Q: The target is an Ig-like C2-type domain of human immunoglobulin superfamily member 10: PTFRNPFNEKIVAQLGKSTALNCSVDGNPPPEIIWILPNGTRFSNGPQSYQYLIASNGSFIISKTTREDAGKYRCAARNKVGYIEKLVILE

The starting binder is an antibody Fv: VH: EVQLVESGGGLVQPGGSLRLSCAASGFSISSYYMHWVRQAPGKGLEWVAYIFLQSGSIYYADSVKGRFTISADTSKNTAYLQMNSLRAEDTAVYYCARVGAGGDSFSFAMPYWGQGTLVTVSS VL: DIQMTQSPSSLSASVGDRVTITCRASQSINNYLAWYQQKPGKAPKLLIYSADKLQSGVPSRFSGSRSGTDFTLTISSLQPEDFATYYCQQHYTDSYTFGQGTKVEIK

Predicted starting complex, target first:
């Protein structure tokens, strides 16, 4: 897989607002995406969290952004061919 | 085909320094997480640090943070562990390890290991 | 950090026995767990990844399972070459914590 935007991204969010961190990935077969949070945790969609969601297009959505959400996120993408990862910084 | 060879171990006094090398072949170290894992004589495995050059990600175990530095040189396809302010409890066999390629699920498990290099910290 | 607690610390068993080793995570780690085998003087060998998937080249008598934060490695019929120390490792976080190990010895 390959990223459409392979560079470091810096996203400036507004407190209390929805924030989207983009992860546009090309690949055949279509790749799976996970996000790695600033605390190092491999995030996947789950029943407990309304605050965070991986959208169908791969974007990481923060419903109501707080100061604790700031940090270095990583978008990881894989398919049978390979694995790639990029950094997205939220400020 | 994938091979990892550690070197640089030896005897060092407390407070001393030592640099370990992990020479890789059969793959590019820029494409995979590279780990250091240590094992004190007669004890269990302890994860030490990793580096992933593609994203620039580096992380250390609390027991070594501030004293050890992981780095890599892509032109030599080699990862390094610089160990400073060594203590007796740092005595261990140090392994380097690589995560697996992709597969049928996201996995960060380590199927490839070197033979290890012994570091002895003794006065 | 996530603590990985293995039990038992050691066990004695005979060839042909069914052996079960448990690893408990201090919090949810999803299926981000691996099992390794290590023989004296050798590097660890990966047996199971993603909690229940068998690594290529590993005999089918080894299996892994998950129930919540409890993970189990099972050897269905112990062979002479299986006397070793076994470790679990979480990779749910960037700290990659190992369990303390379980030594399987000849009875």
């Amino acid at each position: 897989p390959t990223f459409r935007n392979p560079f470091n991204e810096k996203i400036v969010a507004q407190l209390g607002k929805s924030t989207a961190l983009n992860c546009s990935v090309d690949g055949n077969p279509p790749p799976e995406i996970i996000w790695i949070l600033p605390n190092g945790t491999r995030f996947s969609n789950g029943p407990q969290s309304y605050q965070y969601l991986i959208a169908s297009n791969g974007s990481f959505i923060i419903s109501k952004t707080t100061r604790e959400d700031a940090g270095k996120y990583r978008c990881a993408a894989r398919n049978k061919v390979g694995y790639i990862e990029k950094l997205v910084i939220l400020e | 085909e994938v091979q990892l060879v550690e070197s640089g171990g030896g005897l060092v006094q407390p407070g001393g320094s030592l640099r370990l090398s992990c020479a890789a072949s059969g793959f590019s170290i820029s494409s995979y997480y590279m780990h250091w894992v240590r094992q004190a004589p007669g004890k269990g495995l302890e994860w030490v640090a990793y580096i992933f050059l593609q994203s620039g990600s580096i992380y250390y175990a609390d027991s070594v943070k501030g004293r050890f530095t992981i780095s890599a040189d892509t032109s030599k396809n080699t990862a390094y562990l610089q160990m400073n302010s060594l203590r007796a409890e740092d005595t261990a066999v140090y392994y380097c390890a690589r995560v697996g390629a992709g597969g049928d699920s996201f996995s960060f498990a380590m199927p490839y290991w070197g033979q290890g290099t012994l570091v002895t910290v003794s006065s | 950090d996530i603590q990985m607690t293995q039990s038992p610390s050691s066990l004695s068993a005979s060839v042909g026995d069914r052996v079960t080793i448990t690893c408990r995570a201090s919090q949810s780690i999803n299926n981000y767990l691996a099992w390794y085998q290590q023989k004296p003087g050798k590097a660890p060998k990966l047996l199971i990844y993603s909690a229940d998937k068998l690594q290529s080249g590993v005999p089918s008598r080894f299996s892994g399972s998950r129930s919540g934060t409890d993970f189990t490695l099972t050897i269905s019929s112990l062979q002479p070459e299986d006397f070793a120390t076994y470790y679990c490792q979480q990779h749910y976080t960037d700290s990659y914590t190992f369990g303390q190990g379980t030594k399987v010895e000849i009875k």

Where do they meet?

A: Mainly on target strands carrying I34, R42, R74, R78, Y83 and E85. Binder residues take H: or L: for the heavy or light chain, target residues have no prefix, and numbering is sequential along each chain. All structures and outcomes here are computed, not measured.

Q: H:S105 grazes R78, and H:F108 rests against I34 and R42. Will H:S105D with H:F108L let the binder engage the target more strongly?

A: No, far less strongly, by prediction. No reliable pose emerges, though leucine may fill the ring's space poorly.

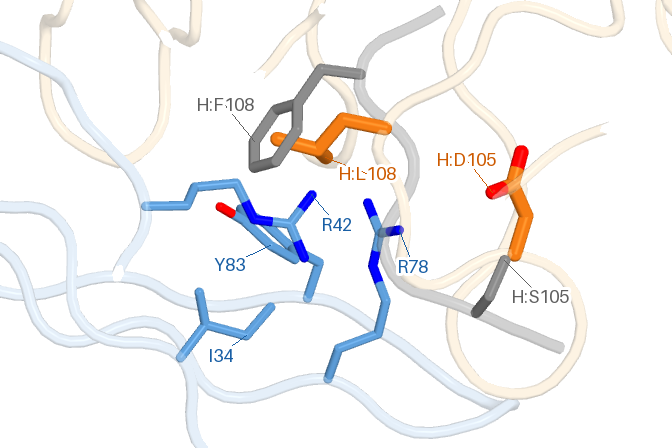
H:F108L and H:S105D near I34, R42, R78 and Y83, with old side chains gray, new ones orange and target residues blue. Here and below, any dashes link polar atoms that lie close in one sampled model; the text counts only contacts that most of the models share.

Q: H:F52 lies against Y83 and E85, and L:Y96 hydrogen-bonds to R42. Does the H:F52V, L:Y96R variant gain or lose affinity?

A: It loses much predicted affinity, and its placement is uncertain. Valine offers less surface, and arginine may repel R42.

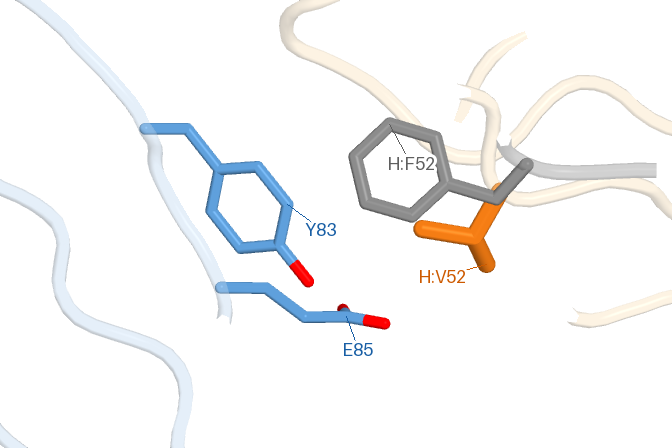
H:F52V beside Y83 and E85.

Q: H:Y50 hydrogen-bonds to R74, while L:T93 brushes G40, T41 and R42. Do H:Y50R and L:T93F raise, lower or preserve binding?

A: They lower predicted binding sharply, leaving no dependable pose. Repulsion from R74 or crowding by the new ring could be responsible.

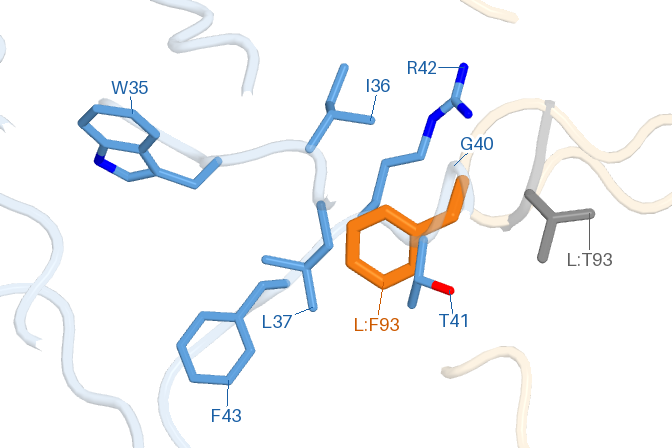
L:T93F, overlaid on the template's pose, near G40, T41 and R42.

Q: If those light contacts at H:S105 and L:T93 change through H:S105D and L:T93S, which way does binding move?

A: Downward, in the model. Both residues still skim the same neighbours, so the contacts don't explain the loss.

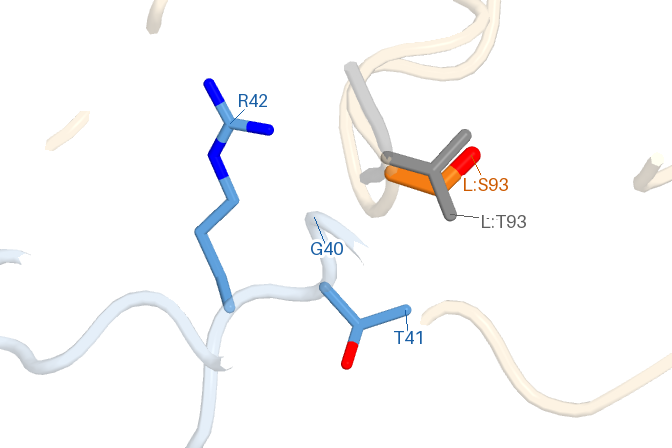
L:T93S beside G40, T41 and R42.

Q: H:Q54 hydrogen-bonds to E85's backbone. L:D94 bonds to G40 through its backbone and forms salt bridges with R42 and R74. What is the impact of H:Q54Y with L:D94T?

A: Strongly negative, as predicted, with no trustworthy pose. Neutral threonine cannot keep the salt bridges, which may contribute.

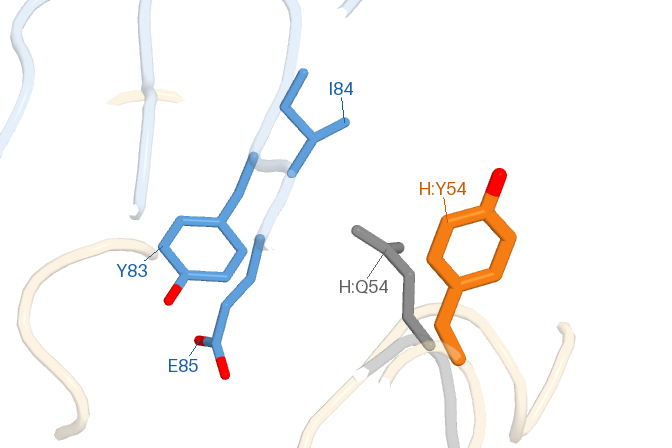
H:Q54Y, overlaid on the template's pose, near Y83, I84 and E85.

Q: H:G100 has no steady target contact. L:Y92 sits against T41 and R42, bonding backbone to backbone with R42. Will H:G100D and L:Y92F strengthen engagement?

A: Yes, predicted binding is stronger, and this variant becomes the template for further edits. L:F92 keeps those contacts, and H:A101 now meets Y83. H:D100 makes no steady contact, but might shape the loop or complement the site's arginines from a distance.

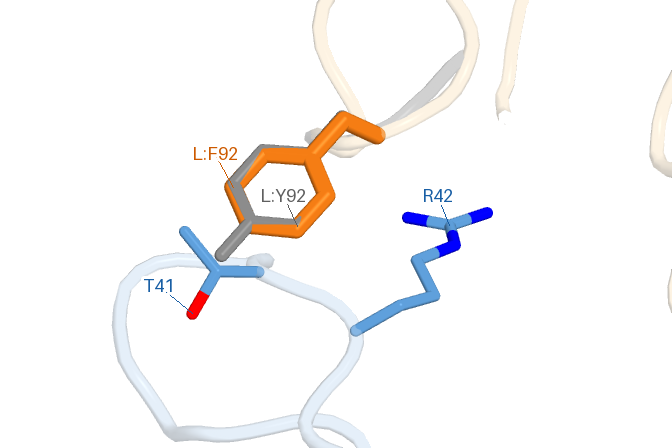
L:Y92F beside T41 and R42.

Q: H:A101 leans on Y83, and H:G103's backbone bonds to R78 and N79. Does the H:A101G, H:G103V variant gain or lose affinity?

A: It loses predicted affinity. H:G101 gives up Y83, while H:V103 keeps R78 and reaches K80 but drops the N79 bond. The loop may fit less well.

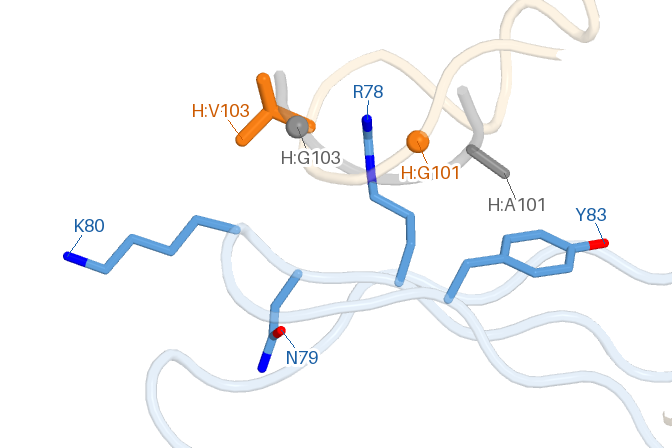
H:G103V and H:A101G near R78, N79, K80 and Y83.

Q: L:F92 lies along T41 and R42, and L:D94 pairs with R42 and R74. Do L:F92Q and L:D94Y raise, lower or preserve binding?

A: They greatly lower computed binding, and the pose is unresolved. Both variants lacking L:D94 fare badly, suggesting its charge matters, though neither isolates it.

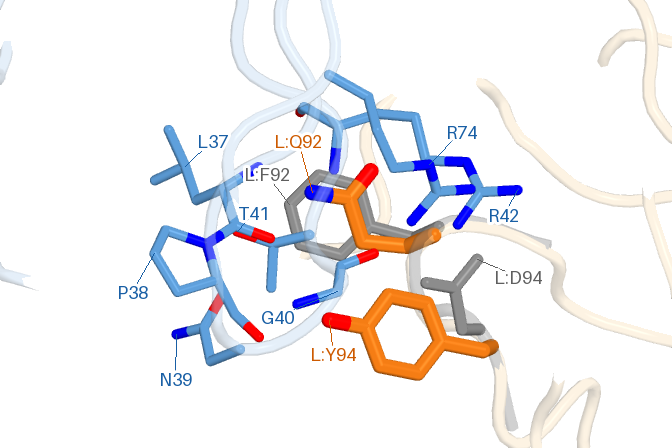
L:D94Y and L:F92Q, overlaid on the template's pose, near G40, T41, R42 and R74.

Q: H:F52 meets Y83 and E85, while H:F106 nestles among E32 to I34, A76 to R78, and Y83. Where does binding move with H:F52N and H:F106Q?

A: Far downward, by prediction, without a convincing pose. Polar amides probably cannot replace the rings' broad nonpolar surfaces.

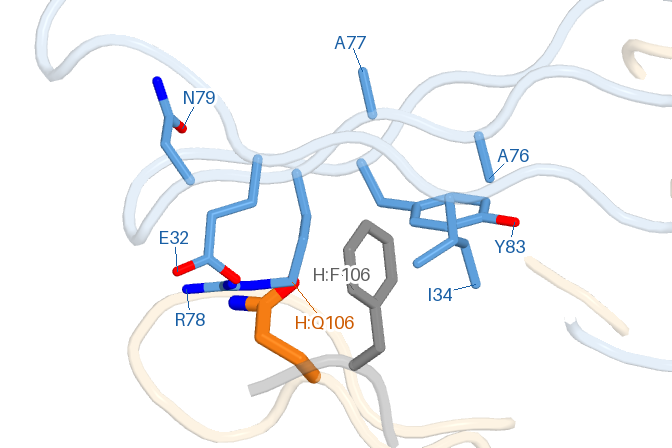
H:F106Q, overlaid on the template's pose, near I34, A76, R78 and Y83.

Q: H:G102 skims R78, N79, G82 and Y83, near the patch H:F106 covers. How would you describe H:G102Y with H:F106L?

A: Strongly negative, in the model. H:L106 retains only I34, R78 and Y83, and H:Y102 just brushes R78 and K80. H:S57 gains a bond to R74, but H:F108 loses I34 and Y83. Thinner packing is a likely cause.

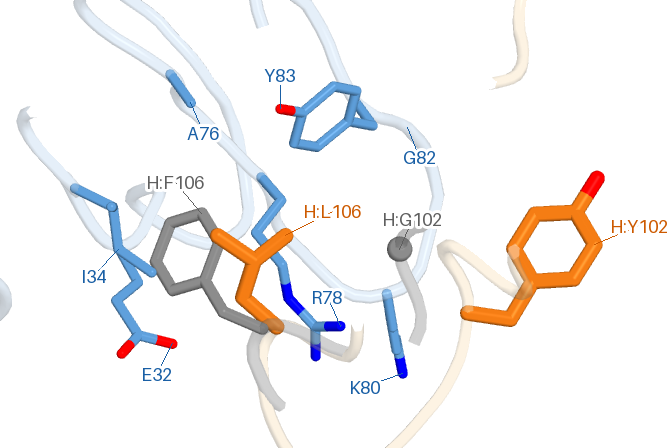
H:F106L and H:G102Y near I34, R78, K80 and Y83.

Q: H:Q54 touches I84 and bonds to E85's backbone. Will H:Q54Y, paired with H:F106L at that same patch, strengthen engagement?

A: No, predicted binding is far weaker, and the placement is unreliable. The recurring H:F106L is suspect, but H:Q54Y also appears in another large loss.

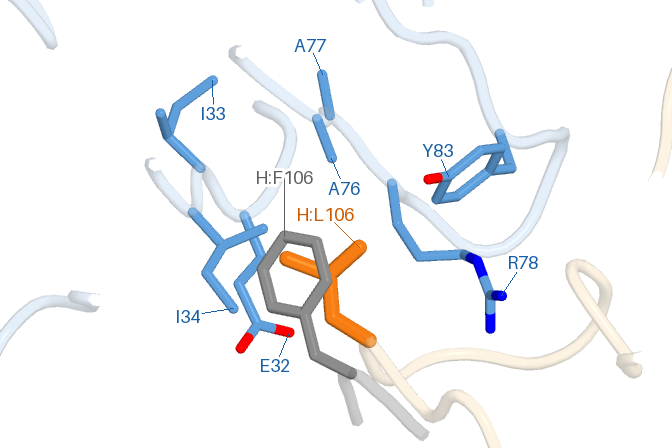
H:F106L among E32, I34, A76, R78 and Y83.

Q: L:Y32 rests on R42, and L:T93 grazes G40 to R42. Does the L:Y32Q, L:T93I variant gain or lose affinity?

A: It loses heavily in predicted affinity, with no clear pose. Removing a ring from R42 or adding bulk at L:T93 may be costly.

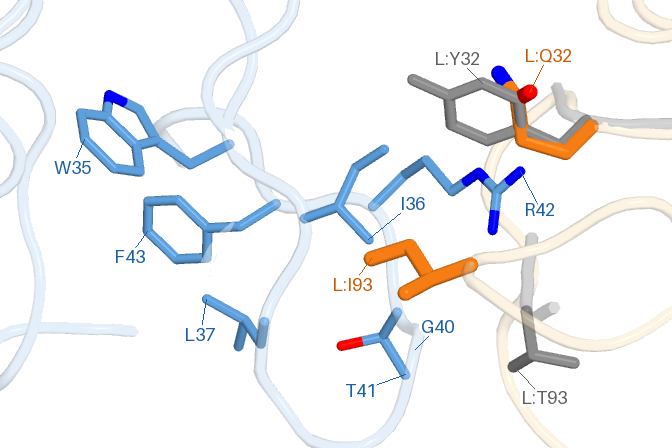
L:T93I and L:Y32Q, overlaid on the template's pose, near G40, T41 and R42.

Q: H:Y33 hydrogen-bonds to R74 and E85 and touches Y83, while H:F52 meets Y83 and E85. Do H:Y33F and H:F52L raise, lower or preserve binding?

A: They lower modelled binding. Both keep their packing, but the hydroxyl's bonds vanish, as does H:G103's bond to R78. New bonds from H:S57 to E85 and H:Y59 to R74 apparently don't compensate.

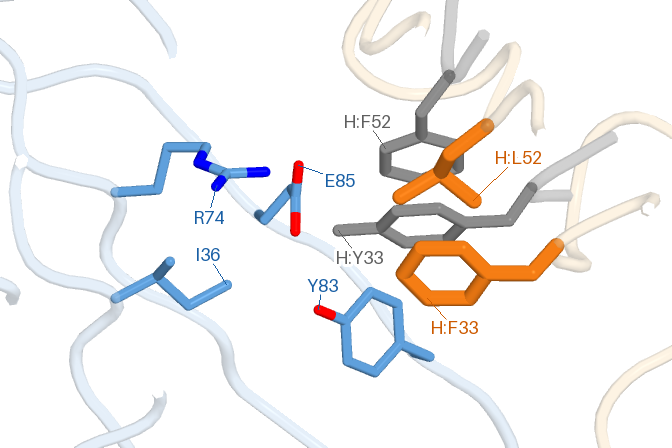
H:Y33F and H:F52L near R74, Y83 and E85.

Q: H:F108 contacts I34, R42 and Y83, and L:H91's backbone bonds to R42. If the template acquires H:F108Y and L:H91D, which way does binding move?

A: Upward, by prediction, and both edits join the template. H:Y108 lies against R42 and Y83 and hydrogen-bonds to Y83, while L:D91 only grazes R42. H:G103 gains a backbone bond to K80, though H:A101 eases off Y83. The new bonds or the negative charge near R42 may help.

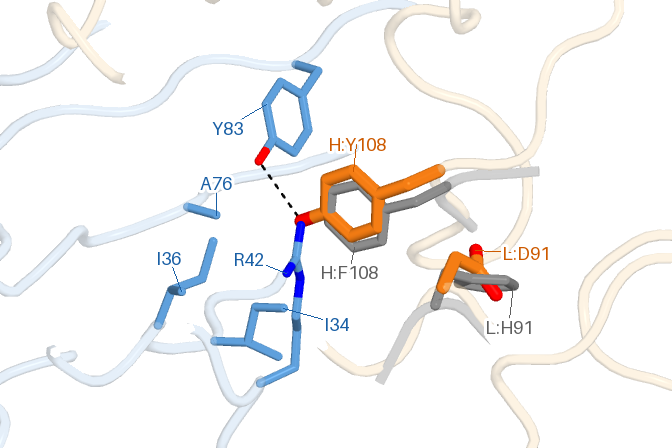
H:F108Y and L:H91D near I34, R42 and Y83.

Q: H:A101 now skims V81 to Y83, and H:F106 still covers its broad patch. What is the impact of H:A101L with H:F106I?

A: Negative, as computed. H:L101 reaches Y83, but H:I106 holds only I34 and R78, and H:G103 loses its N79 and K80 bonds. A branched side chain seems a poor substitute for the flat ring.

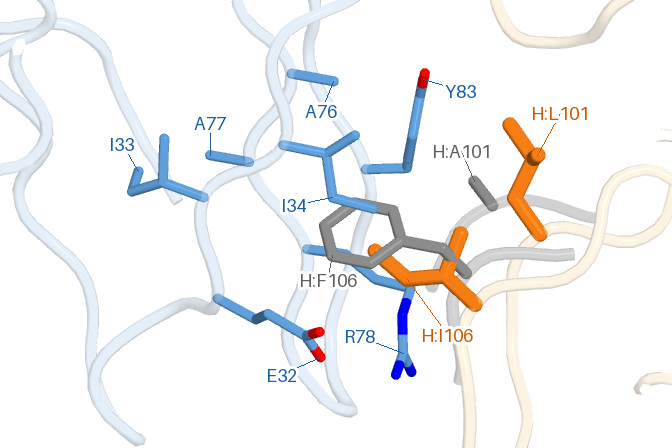
H:F106I and H:A101L near I34, A76, R78 and Y83.

Q: L:F92 lies along T41 and R42, and L:Y96 hydrogen-bonds to R42. Will L:F92Y and L:Y96F strengthen engagement?

A: Yes, predicted binding is stronger, making this the template. The restored L:Y92 keeps the same contacts. L:F96 merely brushes R42, which now bonds to H:Y33. That exchange of partners may be favourable, but neither edit is isolated.

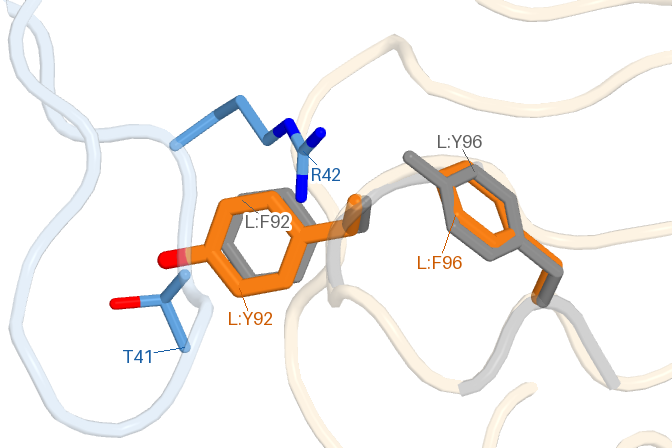
L:F92Y and L:Y96F beside T41 and R42.

Q: H:S55 hydrogen-bonds to E85, and L:Y32 rests on R42. Does the H:S55T, L:Y32R variant gain or lose affinity?

A: It loses predicted affinity. H:T55 touches E85 and K86 without that bond, L:R32 puts positive charge against R42, and H:G103 loses its N79 and K80 bonds. Any of these could contribute.

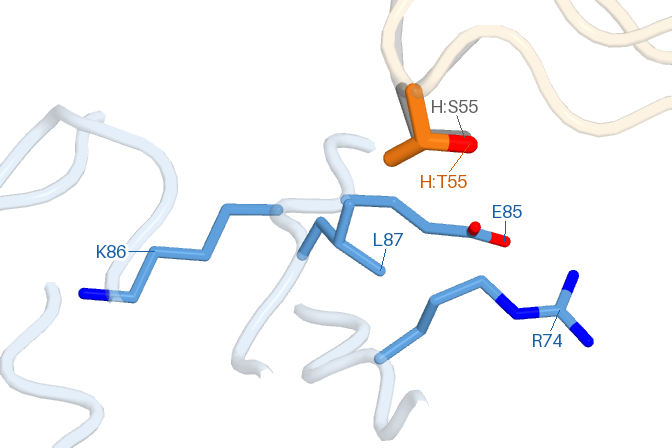
H:S55T near R74, E85 and K86.

Q: Which design comes out best?

A: The one carrying H:G100D, H:F108Y, L:H91D and L:Y96F. It is predicted to bind far better than the start, with moderate confidence in its interface: VH: EVQLVESGGGLVQPGGSLRLSCAASGFSISSYYMHWVRQAPGKGLEWVAYIFLQSGSIYYADSVKGRFTISADTSKNTAYLQMNSLRAEDTAVYYCARVDAGGDSFSYAMPYWGQGTLVTVSS VL: DIQMTQSPSSLSASVGDRVTITCRASQSINNYLAWYQQKPGKAPKLLIYSADKLQSGVPSRFSGSRSGTDFTLTISSLQPEDFATYYCQQDYTDSFTFGQGTKVEIK

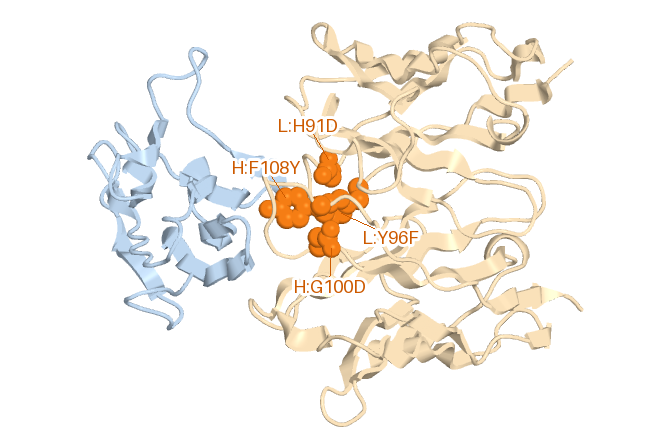
The final complex, with the target pale blue, the binder pale orange and side chains that differ from the start as orange spheres.

Q: What does this target want from a binder?

A: The edits come in pairs, so lessons about single positions are inferences. The predictions favour phenylalanine at H:106, spanning the patch around I34, R78 and Y83, with further rings at H:52 and H:108 against Y83. They favour hydrogen-bonding side chains at H:33, H:54 and H:55 toward E85 and at H:50 toward R74, and glycine at H:103 beside R78 to K80. Around R42, they favour aspartate at L:94 and aromatics at L:32 and L:92, while the hydroxyl at L:96 appears dispensable.

They disfavour trading the interface rings for aliphatic or amide side chains, removing L:D94's charge, enlarging L:T93, and placing arginine near R42 or R74.